Our target is an ArnR1-like winged helix-turn-helix domain-containing protein from Nitrososphaerota, possibly just one domain of it: MDLIEESTKILSAALEGASRARIAALQQHLKHNEIEWLLKMLVDRKLLEMDSTSSSAYYWTTVNGVKLLEIRFNMERMLQAQKSLV

And here is our starting design, an 88-residue minibinder: MEELKERLKKKAKILLASLKYLLDIFGPEDLIDWLDKIEERLREKPKENPEDKEVQIYLKIFIETIEEFKETVRKEFPEYFKKKEEKQ

Modelled complex:
């Protein structure tokens, strides 16, 4: 498992909120326990926030998670050798 | 050409700050493994665009920056990278 790449996929999906089921559907290549471990790690690191006030757990990307996504996006732009790096 | 290099060195400083942030989150082993993959992609790009000299300089500067960062991490966290020399 590529920890940084899988983390960015979850954080991107959860920008406007993502259920556990939606996250699992986006990461069908991961085992159930790998997804659980990844979600726990992201919440523990304050990149993701869990909200379980309704019928199922929802996850929301925090300000720190947005910062990580911006870093990953800028790295991808560098890999594409784009002259304009914002 | 020297002006381009100076602009890219300023952007390389921003890259280093970003890598330090990732280091705090993911730790030295996972970050270096990820950076090894990034460098592999960067080294293949010059072969795809041999005629674009600005791209070549850009990629060289960022590869050098990543290698310097990796060396710093290996020195700062030697336990993660020299375990077989401590086996005895």
């Amino acid at each position: 498992m590529d920890l940084i790449e899988e983390s960015t996929k979850i954080l991107s999906a959860a920008l406007e909120g993502a259920s556990r089921a939606r996250i699992a559907a986006l990461q069908q290549h991961l085992k159930h326990n790998e997804i659980e471990w990844l979600l726990k790690m992201l919440v523990d690191r304050k990149l993701l926030e869990m909200d379980s006030t309704s019928s199922s757990a929802y996850y929301w990307t925090t300000v720190n998670g947005v910062k990580l996504l911006e870093i990953r996006f800028n790295m991808e732009r560098m890999l594409q050798a784009q002259k304009s790096l914002v | 050409m020297e002006e381009l290099k100076e602009r890219l060195k300023k952007k390389a400083k921003i890259l280093l700050a970003s890598l330090k942030y990732l280091l705090d989150i993911f730790g030295p082993e996972d970050l270096i493994d990820w950076l090894d993959k990034i460098e592999e992609r960067l080294r293949e790009k010059p072969k795809e665009n041999p005629e674009d000299k600005e791209v070549q300089i850009y990629l060289k500067i960022f590869i050098e920056t990543i290698e310097e960062f990796k060396e710093t991490v290996r020195k700062e966290f030697p336990e993660y990278f020299k375990k077989k020399e401590e086996k005895q």

The site is mostly helical. Binder helix 1 lies along target Leu68, Ile71 and Met75, and sets Phe26 against target Leu3 and Ile4. Helix 2 runs from the target's N-terminus across to its Leu79, and helix 3 meets target Met78 and the tail beyond. Every structure and outcome we discuss is computed, and no affinity has been measured. We compare each mutant with the best design so far, the incumbent.

## Mutant 1: position 34

We change binder Trp34 to Phe, and predicted affinity is about the same. The tryptophan rests on target Ile4, Arg72 and Met75 and donates a hydrogen bond to Glu5. Phenylalanine keeps the packing but cannot make that bond, which suggests the hydrophobic ring matters more. The starting design remains the incumbent.

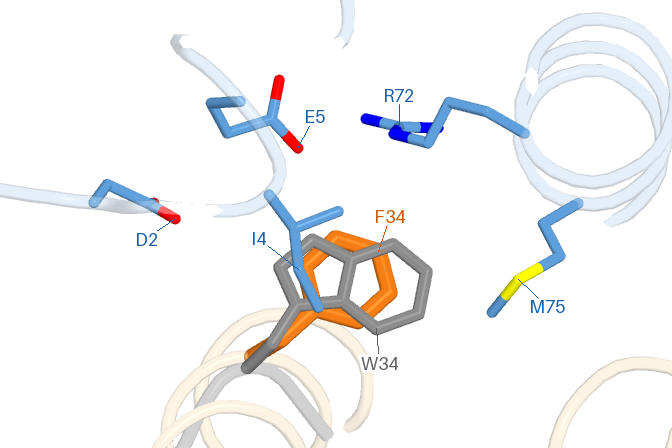
Trp34 to Phe beside target Ile4, Glu5, Arg72 and Met75, with the old side chain gray, the new one orange and target residues blue. The close-ups each come from a single predicted structure, whose polar contacts are dashed; the description keeps to bonds found in a majority of the models.

## Mutant 2: positions 11 and 26

Binder Lys11 to His, together with Phe26 to Trp, ranks far lower. Lys11 had touched target Leu85 and hydrogen-bonded to the backbone of Lys83, while Phe26 sat among target Leu3, Ile4, Ser7 and Leu68. Now the complex cannot be modelled with confidence. Tryptophan may be too bulky, but we cannot separate the changes, and we keep neither.

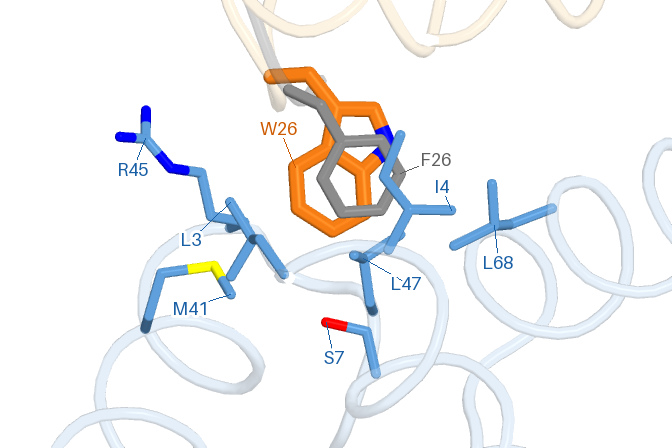
Phe26 to Trp, with target Leu3, Ile4, Ser7 and Leu68.

## Mutant 3: positions 45 and 58

Changing binder Lys45 to Leu and Tyr58 to Leu is expected to hurt. Position 45 shifts from target Gln80 to Gln82. At 58, the tyrosine covered target Met78, Ala81 and Leu85, whereas leucine only grazes Met78. That lost coverage is a plausible cause, though either change could contribute. The incumbent stays.

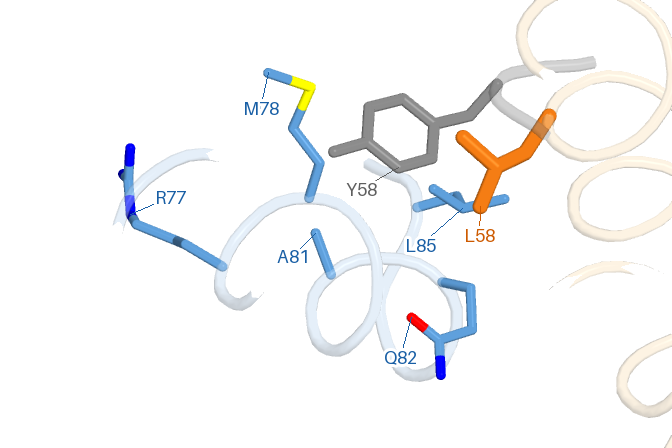
Tyr58 to Leu, near target Met78, Ala81 and Leu85.

## Mutant 4: positions 21 and 30

With binder Tyr21 to Trp and Asp30 to Asn, predicted affinity is higher. Tryptophan gives up a hydrogen bond to the backbone of target Asn64, but packs against that residue, keeps Lys67, Leu68 and Ile71, and reaches Leu47. Asn30 touches target Leu3 as aspartate did, without the charge. A broader ring could help, as could a neutral neighbour for that leucine. Both changes enter the new incumbent.

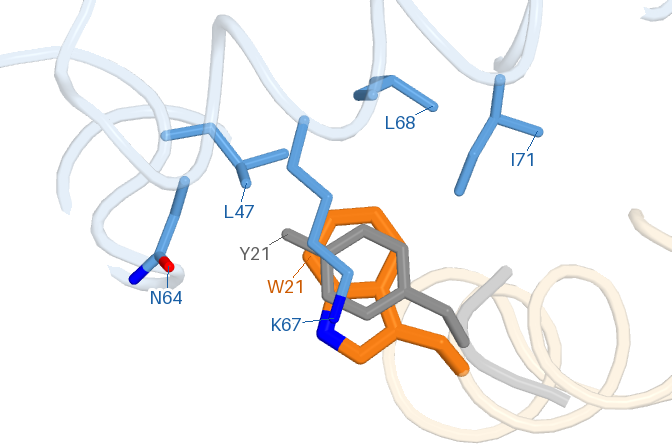
Tyr21 to Trp, among target Leu47, Asn64, Lys67, Leu68 and Ile71.

## Mutant 5: positions 26 and 41

Next come binder Phe26 to Gln and Arg41 to Glu, and the mutant ranks far lower. No reliable binding arrangement emerges. Glutamine brings a polar group to a largely hydrophobic patch. Arg41, although close to the like charge of target Arg72, had a salt bridge with target Glu76, which glutamate cannot form. Either could be costly, and both are dropped.

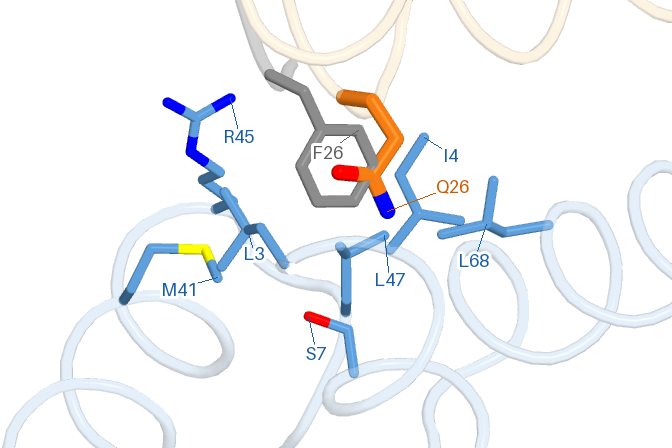
Phe26 to Gln, with target Leu3, Ile4, Ser7 and Leu68.

## Mutant 6: position 18

Binder Ser18 to Ala leaves predicted affinity essentially unchanged. Both small side chains lie against target Ile71, so the hydroxyl appears to add little. We keep serine.

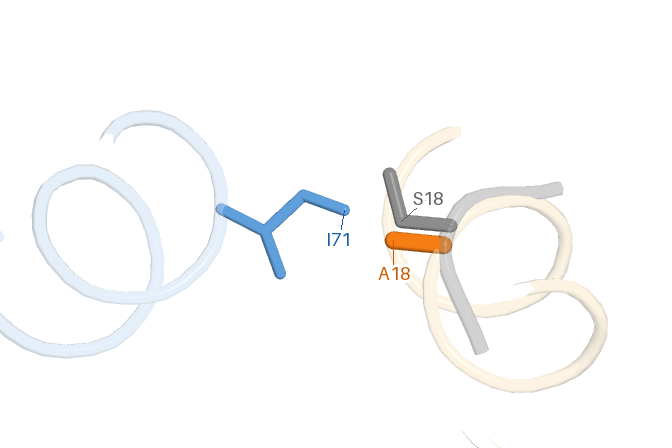
Ser18 to Ala, beside target Ile71.

## Mutant 7: position 55

For binder Val55 to Leu, the ranking hardly moves. Valine only brushes target Ala81, and the longer leucine does no more, so the extra carbon seems to find nothing useful. The incumbent stands.

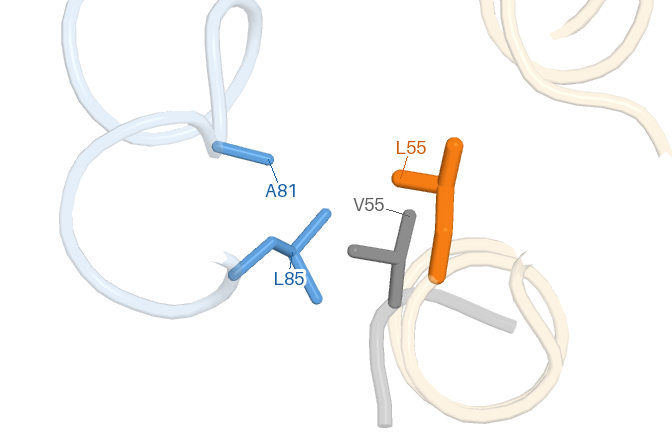
Val55 to Leu, near target Ala81 and Leu85.

## Mutant 8: positions 7 and 26

Binder Arg7 to Lys with Phe26 to Met ranks about level. Lysine loses the arginine's contact with target Val86. Methionine holds target Leu3 and Ile4 but lets go of Ser7 and Leu68, while binder Leu22 picks up Leu68. A flexible hydrophobic chain can apparently stand in for the ring, perhaps with that neighbour's help. Neither change is kept.

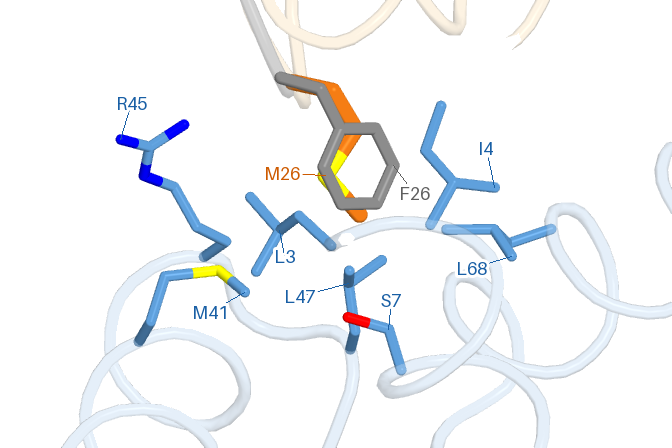
Phe26 to Met, with target Leu3, Ile4, Ser7 and Leu68.

## Mutant 9: position 45

Changing binder Lys45 to Arg makes no real difference to predicted affinity. Arginine keeps the contact with target Gln80 and adds hydrogen bonds to the backbone of Leu79 and Gln80. Such bonds may merely replace bonds to water. Lysine stays.

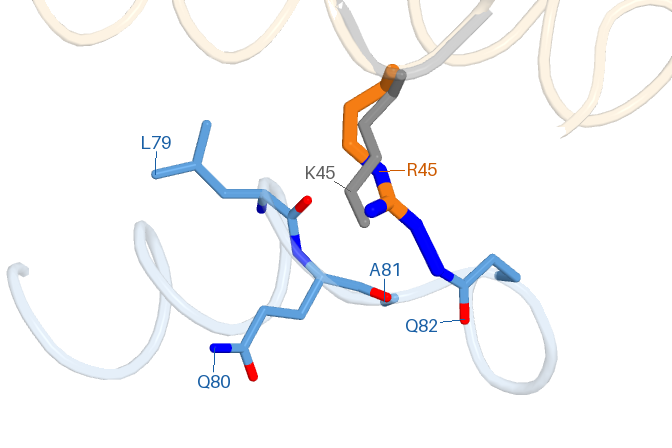
Lys45 to Arg, beside target Leu79 and Gln80.

## Mutant 10: position 30

Binder Asn30 to Leu is expected to hurt. Both residues touch target Leu3, so that contact does not explain it. Nearby, binder Phe26 loses target Ser7 and binder Trp34 loses its packing against target Glu5, hinting that leucine disturbs the local fit. We retain asparagine.

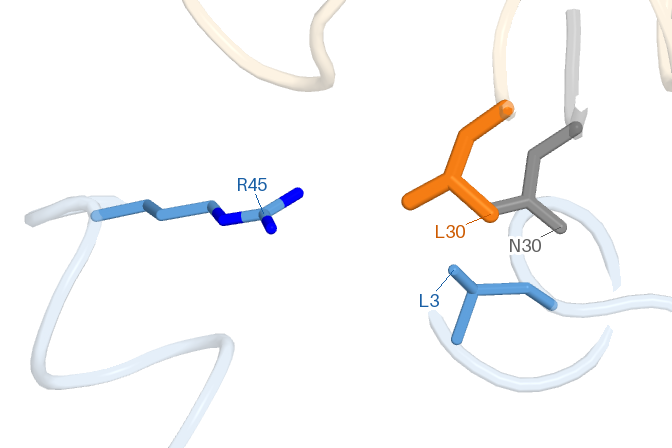
Asn30 to Leu, near target Leu3 and Arg45.

## Mutant 11: position 26

When binder Phe26 goes to Ala, predicted affinity is lower. The ring reached target Leu3, Ile4, Ser7 and Leu68; the methyl group reaches only Ile4. Binder Leu22 again picks up target Leu68, but alanine probably leaves too much of the patch uncovered. Phenylalanine stays.

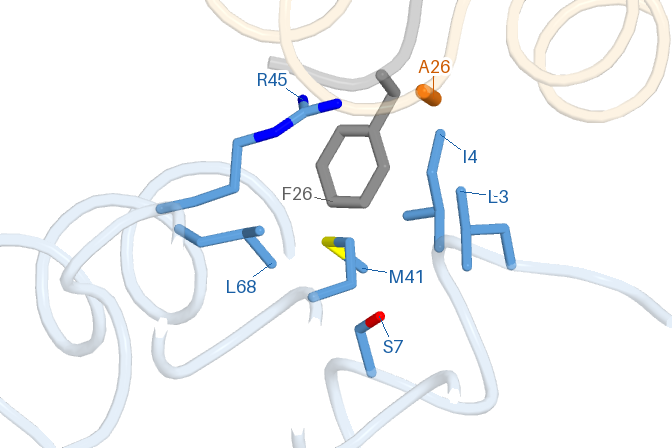
Phe26 to Ala, with target Leu3, Ile4, Ser7 and Leu68.

## Mutant 12: position 26

Now we change binder Phe26 to Gln alone, and it ranks far lower. The ring's packing around target Leu3, Ile4 and Leu68 gives way to a complex that cannot be placed confidently. So this change suffices for a drop like that of mutant 5, leaving the role of Glu41 there unknown. Methionine is similar in size and was tolerated, which points to polarity as the problem. We discard it.

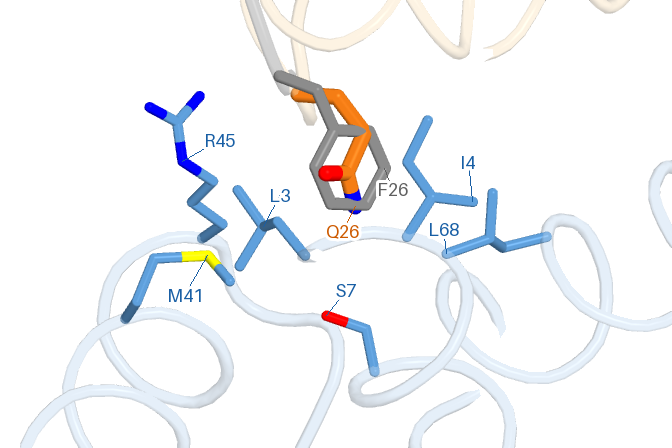
Phe26 to Gln, near target Leu3, Ile4, Met41 and Leu68.

## Mutant 13: position 59

Binder Leu59 to Phe is expected to help. Leucine had no lasting contact with the target, while phenylalanine just reaches target Met78, Leu79 and Ala81. These light touches explain the gain only partly; the ring might also firm up the binder's own helix packing. This is our new incumbent.

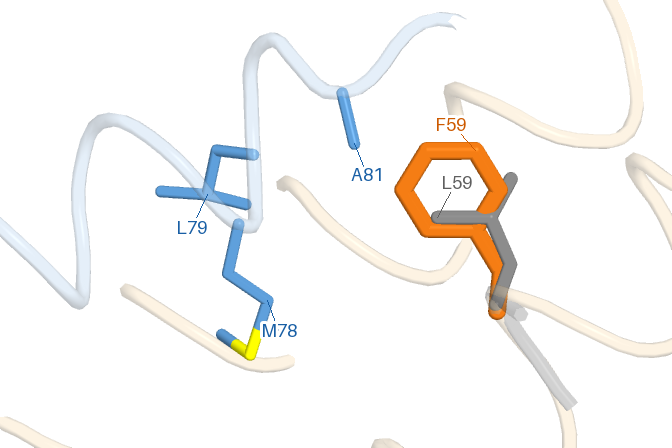
Leu59 to Phe, near target Met78, Leu79 and Ala81.

## Mutant 14: positions 55 and 58

The pairing of binder Val55 to Leu and Tyr58 to Glu ranks lower. Position 55 trades a glancing contact with target Lys83 for packing against Gln82. Tyr58 had covered target Met78 and Ala81 and hydrogen-bonded to the Met78 backbone; glutamate scarcely reaches Ala81. Since Leu55 was neutral in an earlier incumbent, replacing the ring with a charge is the likelier cause. Both are dropped.

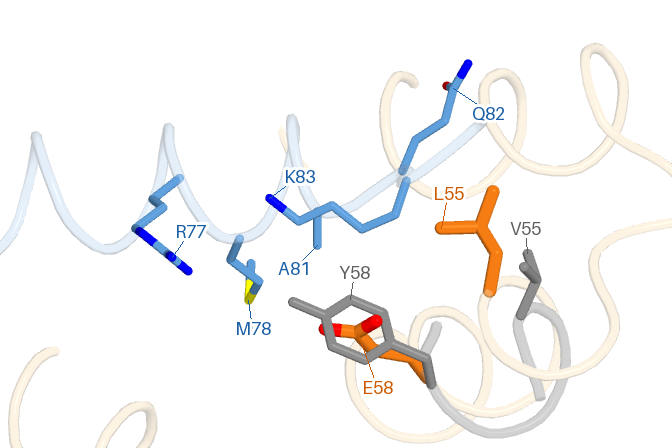
Tyr58 to Glu and Val55 to Leu, with target Met78, Ala81, Gln82 and Lys83.

## Mutant 15: positions 8 and 45

Predicted affinity is higher with binder Leu8 to Thr and Lys45 to Arg. Position 8 has no persistent target contact either way. Lys45 only skimmed target Leu79 and Gln80, whereas arginine packs against Gln80 and hydrogen-bonds to the backbone of Leu79 and Ala81. Its guanidinium suits carbonyls exposed at a helix end. Yet arginine alone was neutral in mutant 9, so Thr8 or the presence of Phe59 may matter too. Both changes join the incumbent.

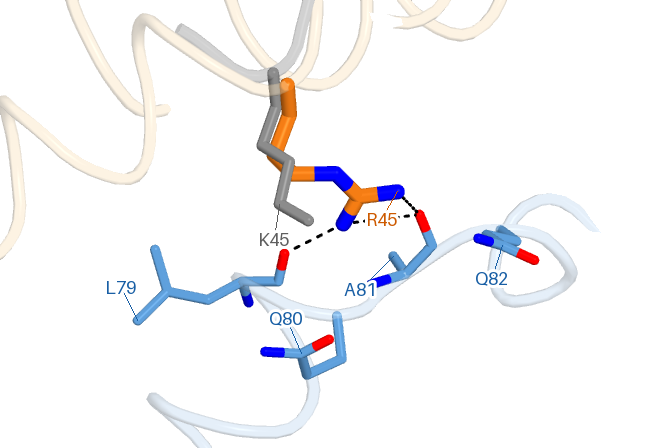
Lys45 to Arg, beside target Leu79, Gln80 and Ala81.

## Mutant 16: positions 34 and 58

We change binder Trp34 to His and Tyr58 to Phe, and the mutant ranks lower. Histidine keeps target Ile4 and swaps the hydrogen bond with Glu5 for one with Asp2, but it loses Met75, as does binder Ile38. Phe58 retains target Met78 and Leu85 and loses Ala81. Uncovering Met75 may be the main cost, though both changes shed packing. We keep neither.

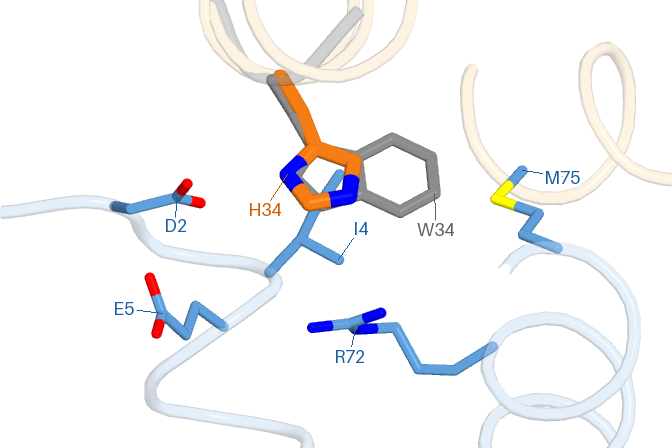
Trp34 to His, with target Asp2, Ile4, Glu5 and Met75.

## Mutant 17: positions 34 and 55

Combining binder Trp34 to His with Val55 to Ile is expected to hurt greatly. Isoleucine makes firmer contact with target Leu85 than valine did. Histidine hydrogen-bonds to target Asp2 and Arg72, but binder positions 34 and 38 again lose target Met75, and binder Arg41 slips off target Leu79. The new polar bonds do not seem to repay the lost packing. The incumbent holds.

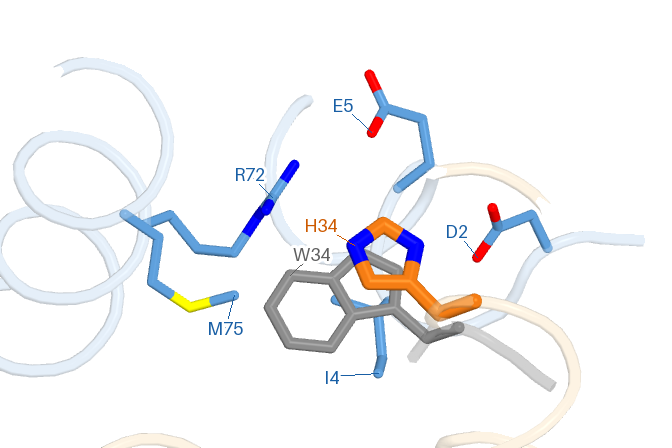
Trp34 to His, near target Asp2, Ile4, Arg72 and Met75.

## Mutant 18: positions 34 and 57

Binder Trp34 to His with Ile57 to Leu gives a much lower predicted affinity. Neither residue at 57 engages the target consistently. Histidine again bonds to target Asp2 and Arg72 in place of Glu5 and leaves Met75, so suspicion falls on position 34. Neither change is carried forward.

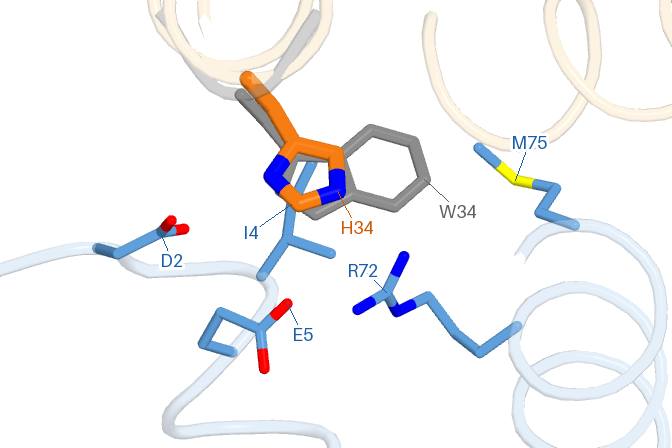
Trp34 to His, among target Asp2, Glu5, Arg72 and Met75.

## Mutant 19: positions 34 and 53

With binder Trp34 to His and Lys53 to Pro, the design ranks far lower. Position 53 makes no stable target contact, though proline could distort helix 3. Histidine once more bonds to target Asp2 and Arg72 and loses Met75. We never see histidine alone, but every mutant carrying it ranks lower, while phenylalanine kept Met75 and was tolerated. A small polar ring probably suits this spot poorly. The incumbent is unchanged.

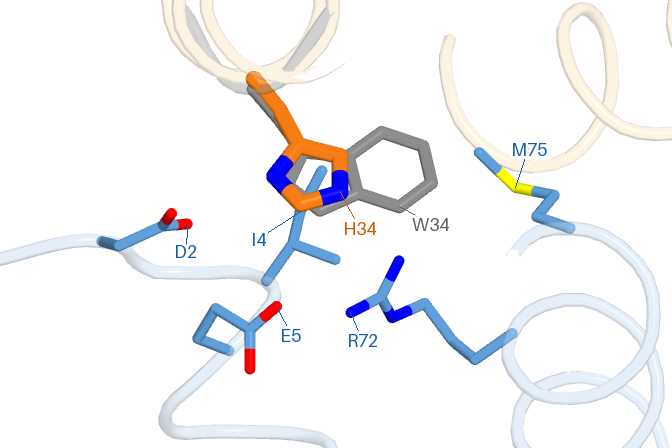
Trp34 to His, beside target Asp2, Ile4, Arg72 and Met75.

## The design and its target

The best design overall is mutant 15, carrying Leu8 to Thr, Tyr21 to Trp, Asp30 to Asn, Lys45 to Arg and Leu59 to Phe. It ranks far higher than the start, and its interface is predicted with confidence: MEELKERTKKKAKILLASLKWLLDIFGPENLIDWLDKIEERLRERPKENPEDKEVQIYFKIFIETIEEFKETVRKEFPEYFKKKEEKQ

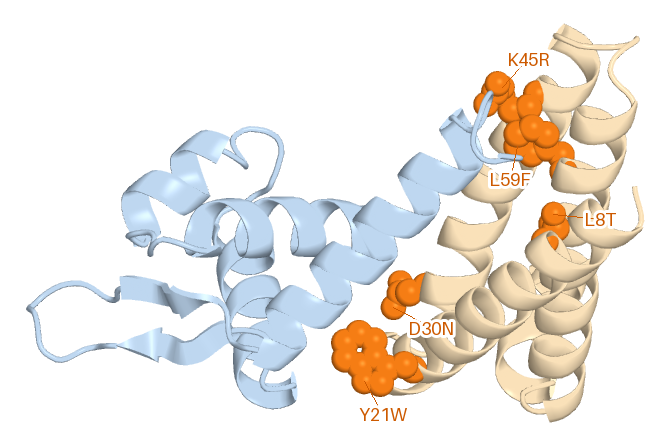
The whole final complex, with the target pale blue, the binder pale orange and side chains that differ from the start as orange spheres.

So what does this target want? The predictions favor broad hydrophobic coverage. Binder position 26 needs a sizeable nonpolar side chain against target Leu3 and Ile4: phenylalanine, or possibly methionine. Position 34 favors tryptophan or phenylalanine spanning target Ile4 and Met75, and position 58 does best with tyrosine over target Met78 and Ala81. Phenylalanine at 59 is favored on its own, while tryptophan at 21, reaching target Leu47, is supported only in company with Asn30.

Around that core, the best model has binder Lys37 and Arg41 pairing with target Asp2 and Glu76, and binder Arg45 bonding to the target backbone, though none is shown to help by itself. The predictions argue against glutamine or alanine at 26 and leucine at 30. From paired changes, they also caution against tryptophan at 26, histidine at 34, and leucine or glutamate at 58. Above all, they favor keeping nonpolar packing over trading it for extra hydrogen bonds.